A Minibinder for the Phaeobacter N-Acyl-L-Homoserine Lactone Synthetase

The surface this binder covers is a mixed one: loops that expose greasy side chains, several leucines and phenylalanines among them, next to a helix that offers aspartate, tyrosine and histidine. It belongs to N-acyl-L-homoserine lactone synthetase from Phaeobacter, an enzyme that makes a signal bacteria use to sense their own density. The sequence shown may be one domain of it.

Target sequence: MNVPLDIDYRTTCIGRADFDVDLYHQSLALRKRVLVDQFKWPLVTLGDLESDQYDTLFAHHIVATKDGCAIGTIRLLPCSHHLFGSTYMILDAHRGRLPGMPADLLEAEITDPGSWEASRLAICSSIPKEQRNLVLSGLVQSASEHIRANGGNRMLGLMRPVFIRILNNLGFSVSQMGPTRIQADGAICVINYDL

Starting binder sequence: MFFDFFIFFFIFILFSKGKNKKDKKKKARLIYIELHNLDRLFKTYMKINADNFTKEELKRIKKEYKKSLKKFFDEYKKLAKEVKEEEKK

Folding the sequences together gives this model.
């Protein structure tokens, strides 16, 4: 049985006593390199870092590292999150509050503490595809474990519909939750994973 | 309201793991980025409440935000100076 022993999955959160400054900084740098430099997403950056308004005290960042260097990251935010009238990215977009994002993404609003949003998935493009799939699996599994450890039972993401097939092929029973919407960069929908 | 949130946020970043000099520069940069993120949240708050408040109320809310931000930066400078002085011991 092969176990990728050289990849470490760690979680950090600004609002917790064990917040890891270096790990978080690396996650923001990886987000910039992958989502902005490679994928050309029109995101706000500050130098070599990508961060947005959902990087609050309550966001949890899971970071895959190899030899201490970030190669993958995913952000988790409970769907019960709210701060100054903002909630989480999917619900704020659903409510028509995010320019450049489609509204009406959910059949019903989700605000319970058992549901968590996963966002800002970024995996280093310089590693082979098979290793990227292992990192994706590890991030989803680490996110699931983190959510369960915090009393949660559901993960939501806003993704291209093709990700349903990708995640199912990796062994995660993901389904569509809500309508497909068209934006300038193609189709998106809310994806659901019951834990 | 805003001032308490700034202080709470500041405390968690400043007293976090990573006590070497490289991490101090990362902390300062992260504080700057998180303040930029807070500015985006404030703009959203003003948009959400644009129809719920009079022009005068919106002006007062904006003034209170600016006052809180200034108060936070004044406290941040004070704390940064104290950290430098403690390092000399």
């Amino acid at each position: 049985m092969n176990v990728p022993l050289d990849i470490d999955y760690r979680t950090t959160c600004i609002g917790r006593a064990d917040f890891d400054v270096d790990l978080y900084h690396q996650s923001l740098a990886l987000r910039k390199r992958v989502l902005v430099d490679q994928f050309k997403w029109p995101l706000v950056t500050l130098g070599d870092l990508e961060s947005d308004q959902y990087d609050t005290l309550f966001a949890h960042h899971i970071v895959a590292t190899k030899d201490g260097c970030a190669i993958g990251t995913i952000r988790l935010l409970p769907c019960s999150h709210h701060l100054f009238g903002s909630t989480y990215m999917i619900l704020d977009a659903h409510r028509g509050r995010l320019p450049g994002m489609p509204a009406d993404l959910l059949e019903a609003e989700i605000t319970d503490p058992g549901s968590w949003e996963a966002s800002r998935l970024a995996i280093c493009s310089s590693i082979p595809k098979e290793q990227r799939n292992l990192v994706l699996s590890g991030l989803v599994q680490s996110a699931s474990e983190h959510i369960r450890a915090n009393g949660g039972n559901r993960m939501l993401g806003l993704m291209r519909p093709v990700f349903i097939r990708i995640l199912n092929n990796l062994g995660f029973s993901v389904s569509q939750m809500g309508p497909t919407r068209i934006q300038a960069d193609g189709a998106i929908c809310v994806i659901n994973y019951d834990l | 309201m805003f001032f308490d949130f700034f202080i709470f946020f500041f405390i968690f970043i400043l007293f976090s793991k990573g006590k070497n000099k490289k991490d101090k520069k990362k902390k300062a940069r992260l504080i700057y980025i998180e303040l930029h993120n807070l500015d985006r949240l404030f703009k959203t708050y003003m948009k959400i409440n644009a129809d719920n408040f009079t022009k005068e109320e919106l002006k007062r809310i904006k003034k209170e935000y600016k006052k809180s931000l200034k108060k936070f930066f004044d406290e941040y400078k004070k704390l940064a100076k104290e950290v430098k002085e403690e390092e000399k011991k």

The binder is an 89-residue minibinder. Its first helix, rich in phenylalanine, lies along the target's Ile14, Leu57 and Phe84. Its second helix carries charged and polar residues past the target's Asp22 and His25, then on to Ser51, Asp52 and Gln53. Structures and outcomes alike are computed by a structure-prediction model, not measured, so whether any version truly binds is unknown. Each candidate is compared with the parent, the best design so far.

Problem: Ile48, late in the binder's second helix, rests against the target's Gly85 and Arg97. What does the replacement Ile48Tyr do there?

Solution: Predicted affinity hardly changes, and the parent stays as it was. Tyr48 keeps Arg97 but loses Gly85. The larger aromatic ring probably finds no better partner at this edge than isoleucine does.

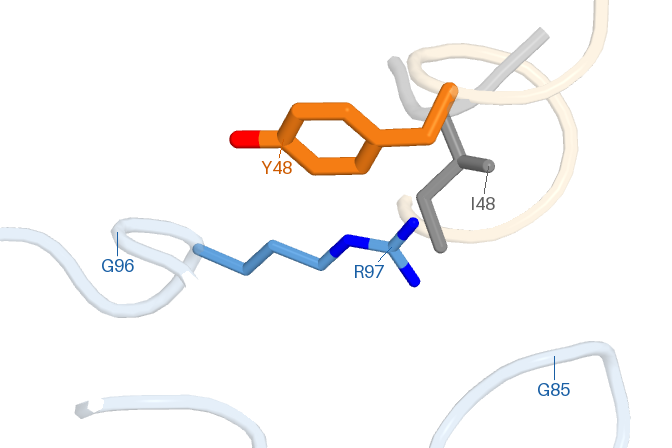
Close-up of Ile48Tyr near the target's Gly85, Gly96 and Arg97, with the old side chain gray, the new one orange and the target blue. Only one of the repeated predictions is pictured each time, with dashes for its possible hydrogen bonds; a bond that most other predictions lack is treated as absent in the text.

Problem: Arg29, in the second helix, forms a salt bridge with the target's Asp48, hydrogen-bonds to the backbone of Leu46 and touches Leu49. How does the candidate fare if Arg29Asp reverses that charge?

Solution: The replacement is predicted to be harmless, no more, and is not kept. Asp29 gives up all three contacts but hydrogen-bonds to the target's His25. One polar contact may roughly pay for the others.

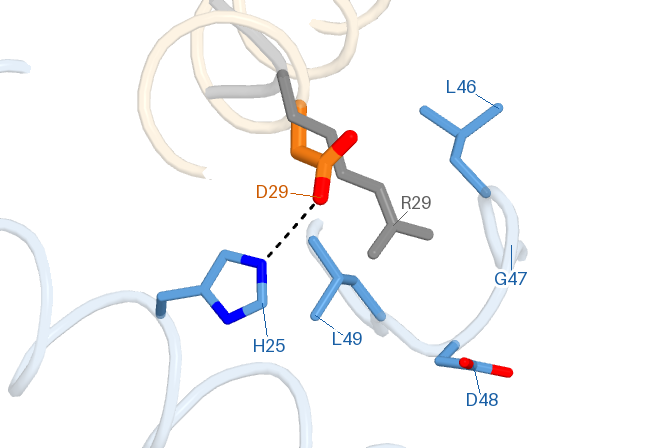
Close-up of Arg29Asp with the target's His25, Leu46, Gly47, Asp48 and Leu49.

Problem: The next candidate pairs Arg29Asp with Phe5Tyr. Phe5, in the first helix, lies against the target's Leu83 and Phe84, while Arg29 has the contacts just described. What does the pair do?

Solution: The modelled interface improves, and both replacements enter the parent. Tyr5 keeps its two neighbors, adds Leu57 and hydrogen-bonds to that residue's backbone; Asp29 again reaches His25. Since Arg29Asp alone changes little, Tyr5 probably matters here, its hydroxyl adding a polar contact to a greasy one. Phe5Tyr alone is untested, so the two may also work together.

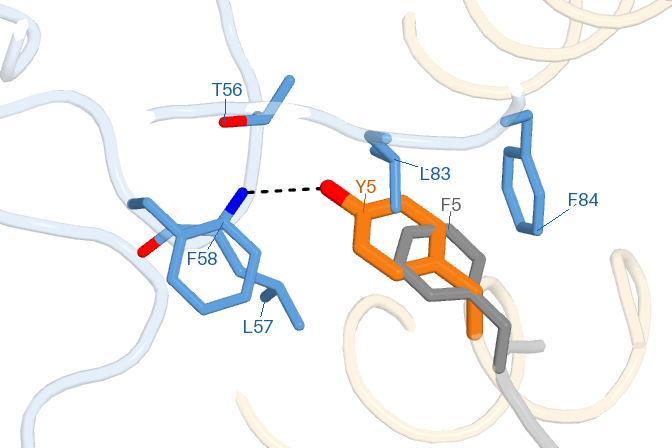
Close-up of Phe5Tyr with the target's Thr56, Leu57, Phe58, Leu83 and Phe84.

Problem: Tyr45, in the second helix, sits against the target's Phe84. Can a greasy but non-aromatic side chain, through Tyr45Leu, do the same job?

Solution: This one is predicted to weaken binding, so the parent is unchanged. Leu45 still touches Phe84, but Arg40 of the binder loses its contacts with Ser51 and Asp52, and Glu34 its hydrogen bond to Tyr24. Leucine likely makes a poorer partner for Phe84 because it lacks an aromatic ring.

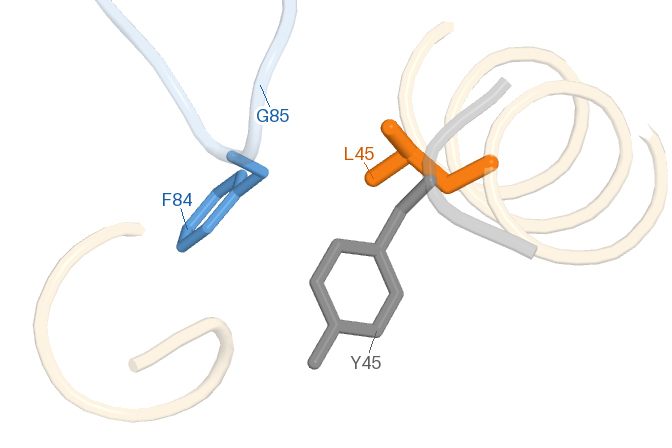
Close-up of Tyr45Leu with the target's Phe84 and Gly85.

Problem: Two replacements come together: Phe12Thr in the first helix and Arg40Met in the second. Phe12 covers the target's Ile14, Gly15 and Arg16; Arg40 touches Val44 and Asp52 and hydrogen-bonds to the backbone of Ser51. What is the net effect?

Solution: Next to none is expected, and neither is kept. Thr12 retains only Ile14, and Met40 moves to Gln53, while the binder's Phe8 regains Leu57. The contacts do not explain why so much loss costs so little, and the pair hides any opposing effects.

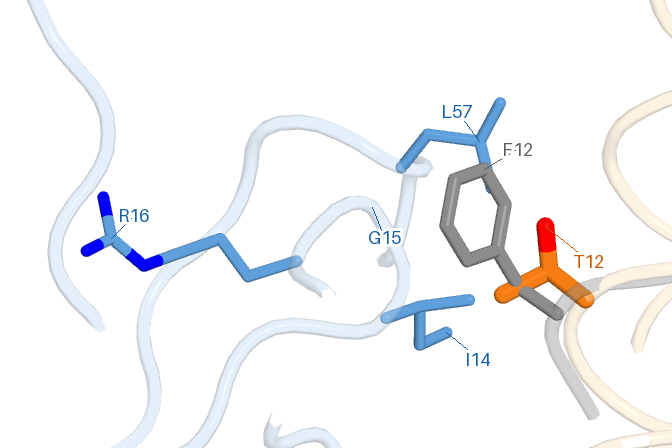
Close-up of Phe12Thr with the target's Ile14, Gly15, Arg16 and Leu57.

Problem: Phe8, in the first helix, only grazes the target's Leu57, and Lys17, in the loop between the helices, only grazes Phe19 and Val21. Do Phe8Met and Lys17Tyr together change anything?

Solution: The modelled interface neither improves nor deteriorates to speak of, and the parent stands. Both new side chains make the same glancing contacts as the old. Positions this peripheral probably have little influence, at least for these swaps.

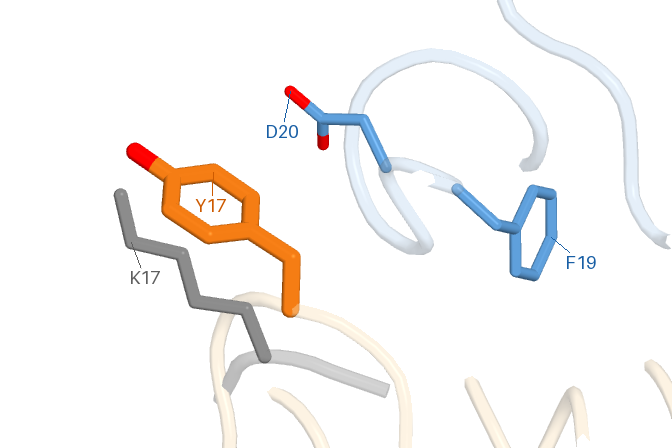
Close-up of Lys17Tyr with the target's Phe19 and Asp20.

Problem: Phe12 returns, now as Phe12Tyr, alongside Lys27Asn in the second helix. Phe12 covers Ile14, Gly15 and Arg16 of the target, and Lys27 lies along Val21. What follows?

Solution: The pair is predicted to be harmful, and the parent keeps both old residues. Tyr12 hydrogen-bonds to the backbone of Arg16 and stays on Gly15 but leaves Ile14, while Asn27 nearly loses Val21. The shorter asparagine and the more polar tyrosine may both cost greasy contact; the blame cannot be divided.

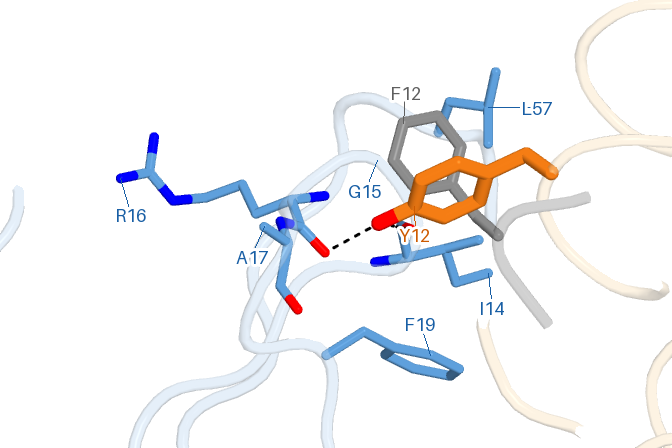
Close-up of Phe12Tyr with the target's Ile14, Gly15, Arg16, Ala17, Phe19 and Leu57.

Problem: Met1, at the binder's start, makes slight contact with the target's Phe84, and Glu34, in the second helix, hydrogen-bonds to Tyr24. What if Met1Asn and Glu34Gln are made together?

Solution: Predicted affinity holds about level, and neither change is adopted. Asn1 stays as marginal as Met1. Gln34 loses the hydrogen bond and only brushes Tyr24, Ser51 and Asp55. Glutamine is close to glutamate in size, so the site probably tolerates losing the negative charge.

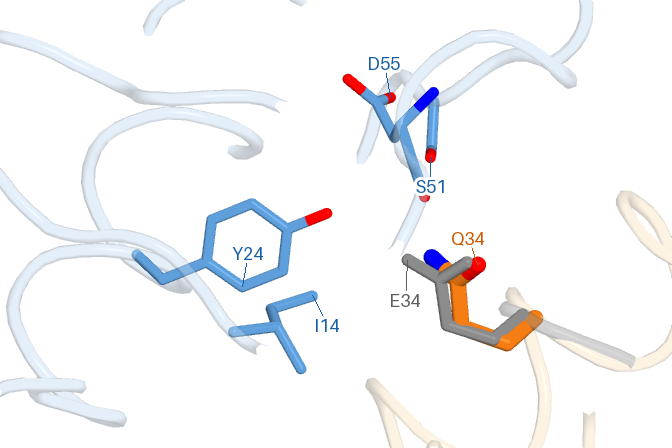
Close-up of Glu34Gln with the target's Ile14, Tyr24, Ser51 and Asp55.

Problem: Lys26, in the second helix, forms a salt bridge with the target's Asp22 and rests on His25. What does the neutral replacement Lys26Gln do?

Solution: It is predicted to strengthen binding, and Gln26 joins the parent. A hydrogen bond to Asp22 takes the place of the salt bridge, with close contact to both Asp22 and His25. A neutral, polar side chain seems to suit this pair, though the contacts alone do not show why it should beat a salt bridge.

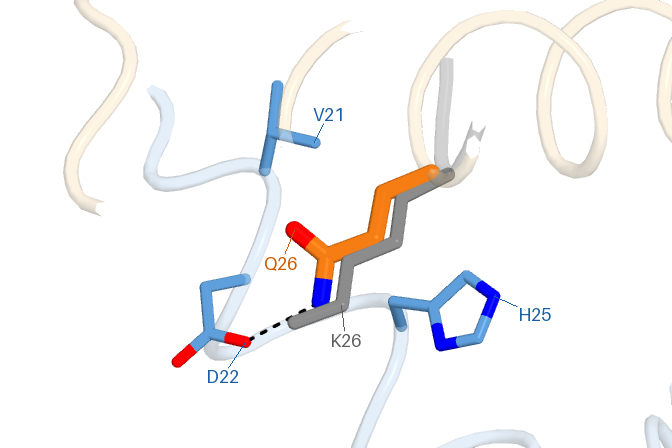
Close-up of Lys26Gln with the target's Val21, Asp22 and His25.

Problem: Arg40, in the second helix, now touches the target's Val44, Asp52 and Gln53 and hydrogen-bonds to the backbone of Ser51. Can the shorter, uncharged side chain of Arg40Gln stand in?

Solution: Affinity is expected to be reduced, so Arg40 stays. Gln40 does little more than brush Gln53. The loss of reach is a likely cause. Lost charge alone is a weaker explanation, because Arg40Met, paired with Phe12Thr, came out level.

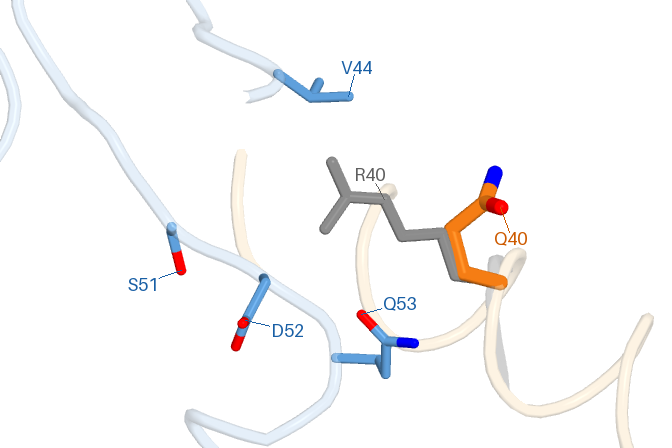
Close-up of Arg40Gln with the target's Val44, Ser51, Asp52 and Gln53.

Problem: Phe9Leu and Ile33Ala both trim greasy side chains. Phe9, in the first helix, touches the target's Ile14 and Leu57; Ile33, in the second, touches Leu46, Leu49 and Ser51. What does trimming do?

Solution: The pair is predicted to be helpful, and both replacements pass into the parent. Yet contacts are lost: Leu9 keeps only Leu57, Ala33 is left with faint touches on Leu46 and Ser51, and Glu34 drops its hydrogen bond to Tyr24. Smaller side chains may relieve crowding, but the contacts do not show it, nor which change matters.

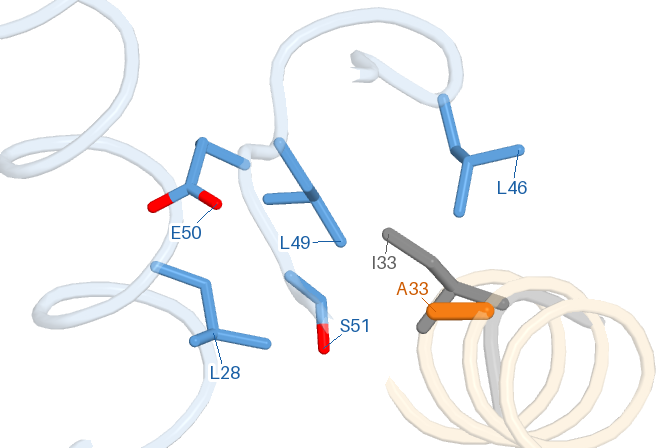
Close-up of Ile33Ala with the target's Leu28, Leu46, Leu49, Glu50 and Ser51.

Problem: Phe8, in the first helix, still has only slight contact with the target's Leu57. Does it matter if Phe8Lys puts a charge there?

Solution: Hardly at all: the replacement is predicted to be neutral, and the parent remains. Lys8 rests more firmly on Leu57, and Arg40 trades Gln53 for the backbone of Ser51. Like methionine before it, lysine is tolerated, which suggests a position of little weight.

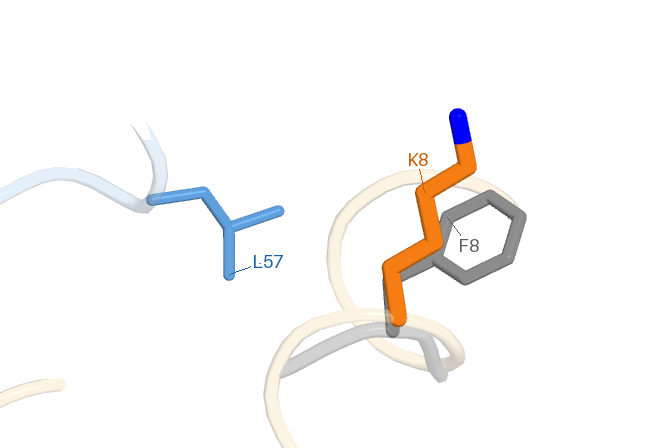
Close-up of Phe8Lys with the target's Leu57.

Problem: Ser16, in the loop, lightly meets the target's Phe19 and Val21, whereas Asn49, late in the second helix, has no steady contact. What do Ser16Ala and Asn49Glu do together?

Solution: No real shift in affinity is predicted, and neither is carried forward. Ala16 settles on Phe19, as a small nonpolar residue can, and Glu49 still meets nothing. Elsewhere Leu30 loses Val21, which may offset the gain.

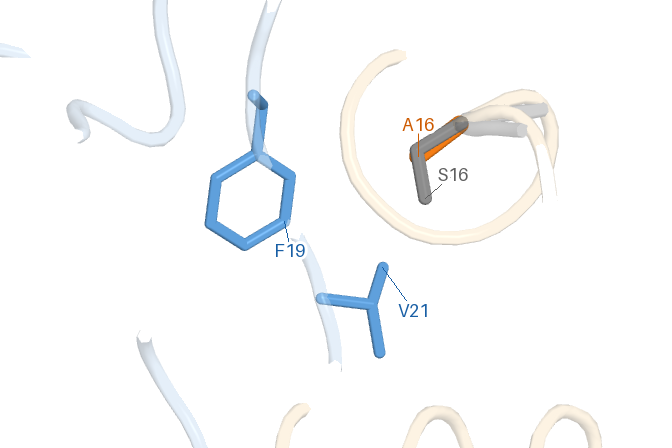
Close-up of Ser16Ala with the target's Phe19 and Val21.

Problem: Arg40Asp and Leu41Phe change neighbors in the second helix. Arg40 contacts and hydrogen-bonds to the target's Gln53; Leu41 fits against Gln53, Leu83 and Phe84. How does this candidate compare?

Solution: The modelled interface deteriorates, and the parent is kept. Asp40 has no steady partner. Phe41 gains Thr56 and Ser86 but loses Phe84. Asp40 also brings a negative charge near the target's Asp52, a plausible penalty, though the bulkier Phe41 may share the blame.

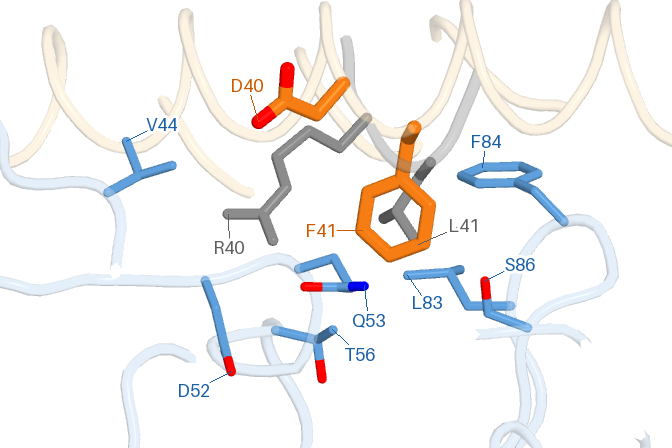
Close-up of Leu41Phe and Arg40Asp with the target's Val44, Asp52, Gln53, Thr56, Leu83, Phe84 and Ser86.

Problem: Glu34, in the second helix, lies against the target's Ile14. What happens when Glu34Lys turns its negative charge positive?

Solution: Binding is predicted to weaken greatly, and the parent stays. Lys34 hydrogen-bonds to the backbone of Asp55, but Tyr5 loses Leu57 and Leu83 while Phe3, Phe6 and Phe10 find new contacts. Glutamine was tolerated here, so the positive charge, more than the missing negative one, probably upsets the fit.

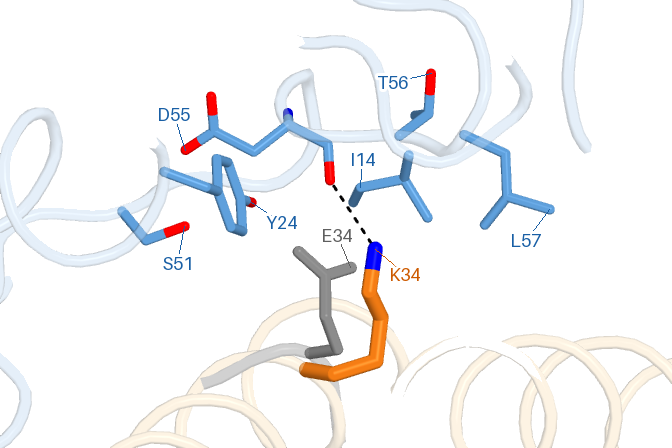
Close-up of Glu34Lys with the target's Ile14, Tyr24, Ser51, Asp55, Thr56 and Leu57.

Problem: Leu30 and Leu41 are both greasy contacts in the second helix, the first on the target's Val21, Tyr24 and His25, the second on Gln53, Leu83 and Phe84. Do Leu30Phe and Leu41Ile preserve them?

Solution: Predicted affinity decreases sharply, so both leucines remain. Ile41 keeps every neighbor, whereas Phe30 swaps Val21 and His25 for Ile14 and Phe19. The larger ring at 30 may displace its surroundings, but the joint test cannot clear Ile41.

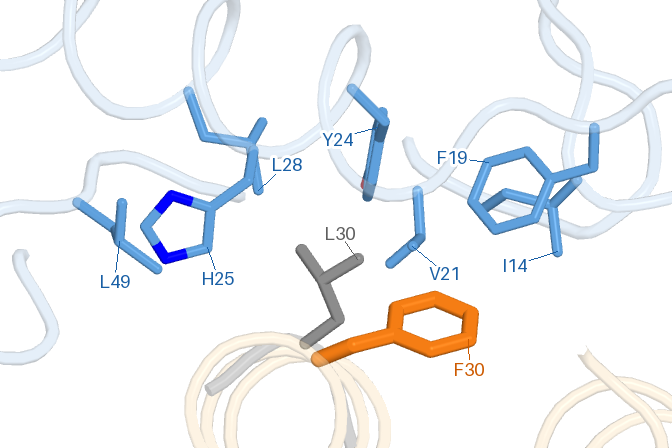
Close-up of Leu30Phe with the target's Ile14, Phe19, Val21, Tyr24, His25, Leu28 and Leu49.

Problem: Glu34Gln comes back, this time with Thr44Val. Both sit in the second helix; Glu34 lies against the target's Ile14, and Thr44 skims Ser86. Does the newer parent respond differently?

Solution: It does not: the pair is predicted to be harmless, and the parent is retained. Gln34 leaves Ile14 and hydrogen-bonds to the backbone of Asp55; Val44 still skims Ser86. A neutral polar side chain again appears acceptable at 34.

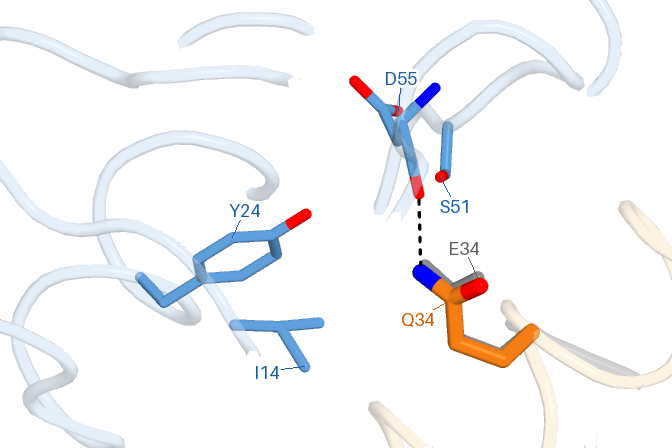
Close-up of Glu34Gln with the target's Ile14, Tyr24, Ser51 and Asp55.

The best design overall is therefore the parent carrying Phe5Tyr, Arg29Asp, Lys26Gln, Phe9Leu and Ile33Ala. It is predicted to bind far better than the starting design, and the model is confident of its interface.

Final binder sequence: MFFDYFIFLFIFILFSKGKNKKDKKQKADLIYAELHNLDRLFKTYMKINADNFTKEELKRIKKEYKKSLKKFFDEYKKLAKEVKEEEKK

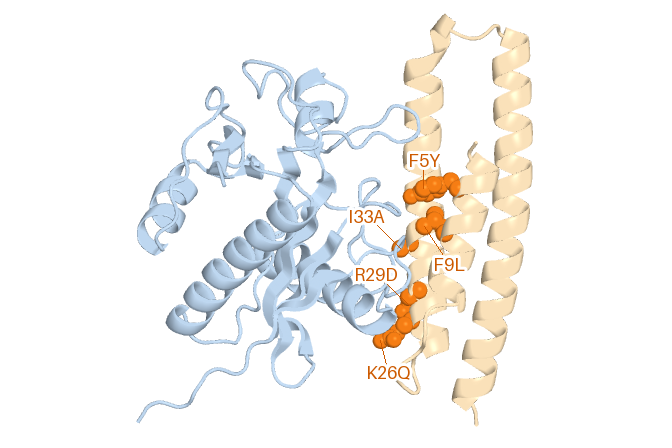
The whole final complex, with the target pale blue, the binder pale orange and the side chains that differ from the start shown as orange spheres.

What does this target want from a binder? The predictions favor an aromatic residue with a hydroxyl at 5, against the target's Leu57, Leu83 and Phe84, and tyrosine rather than leucine at 45, also on Phe84. Beside Asp22 and His25 they favor neutral, polar glutamine at 26; aspartate at 29 reaches His25 but is about neutral by itself. Leucines at 30 and 41 look worth keeping, though they were changed only in pairs. Position 34 accepts glutamate or glutamine and should not be lysine. Arginine at 40 is a safer choice than glutamine, and probably than aspartate, while methionine passed only in a pair. Phenylalanine at 12 is best left alone, with some doubt, since threonine passed and tyrosine failed, each with a partner. Smaller residues at 9 and 33 help as a pair, so more bulk is not always better. Positions 8 and 48 matter little in the swaps tried.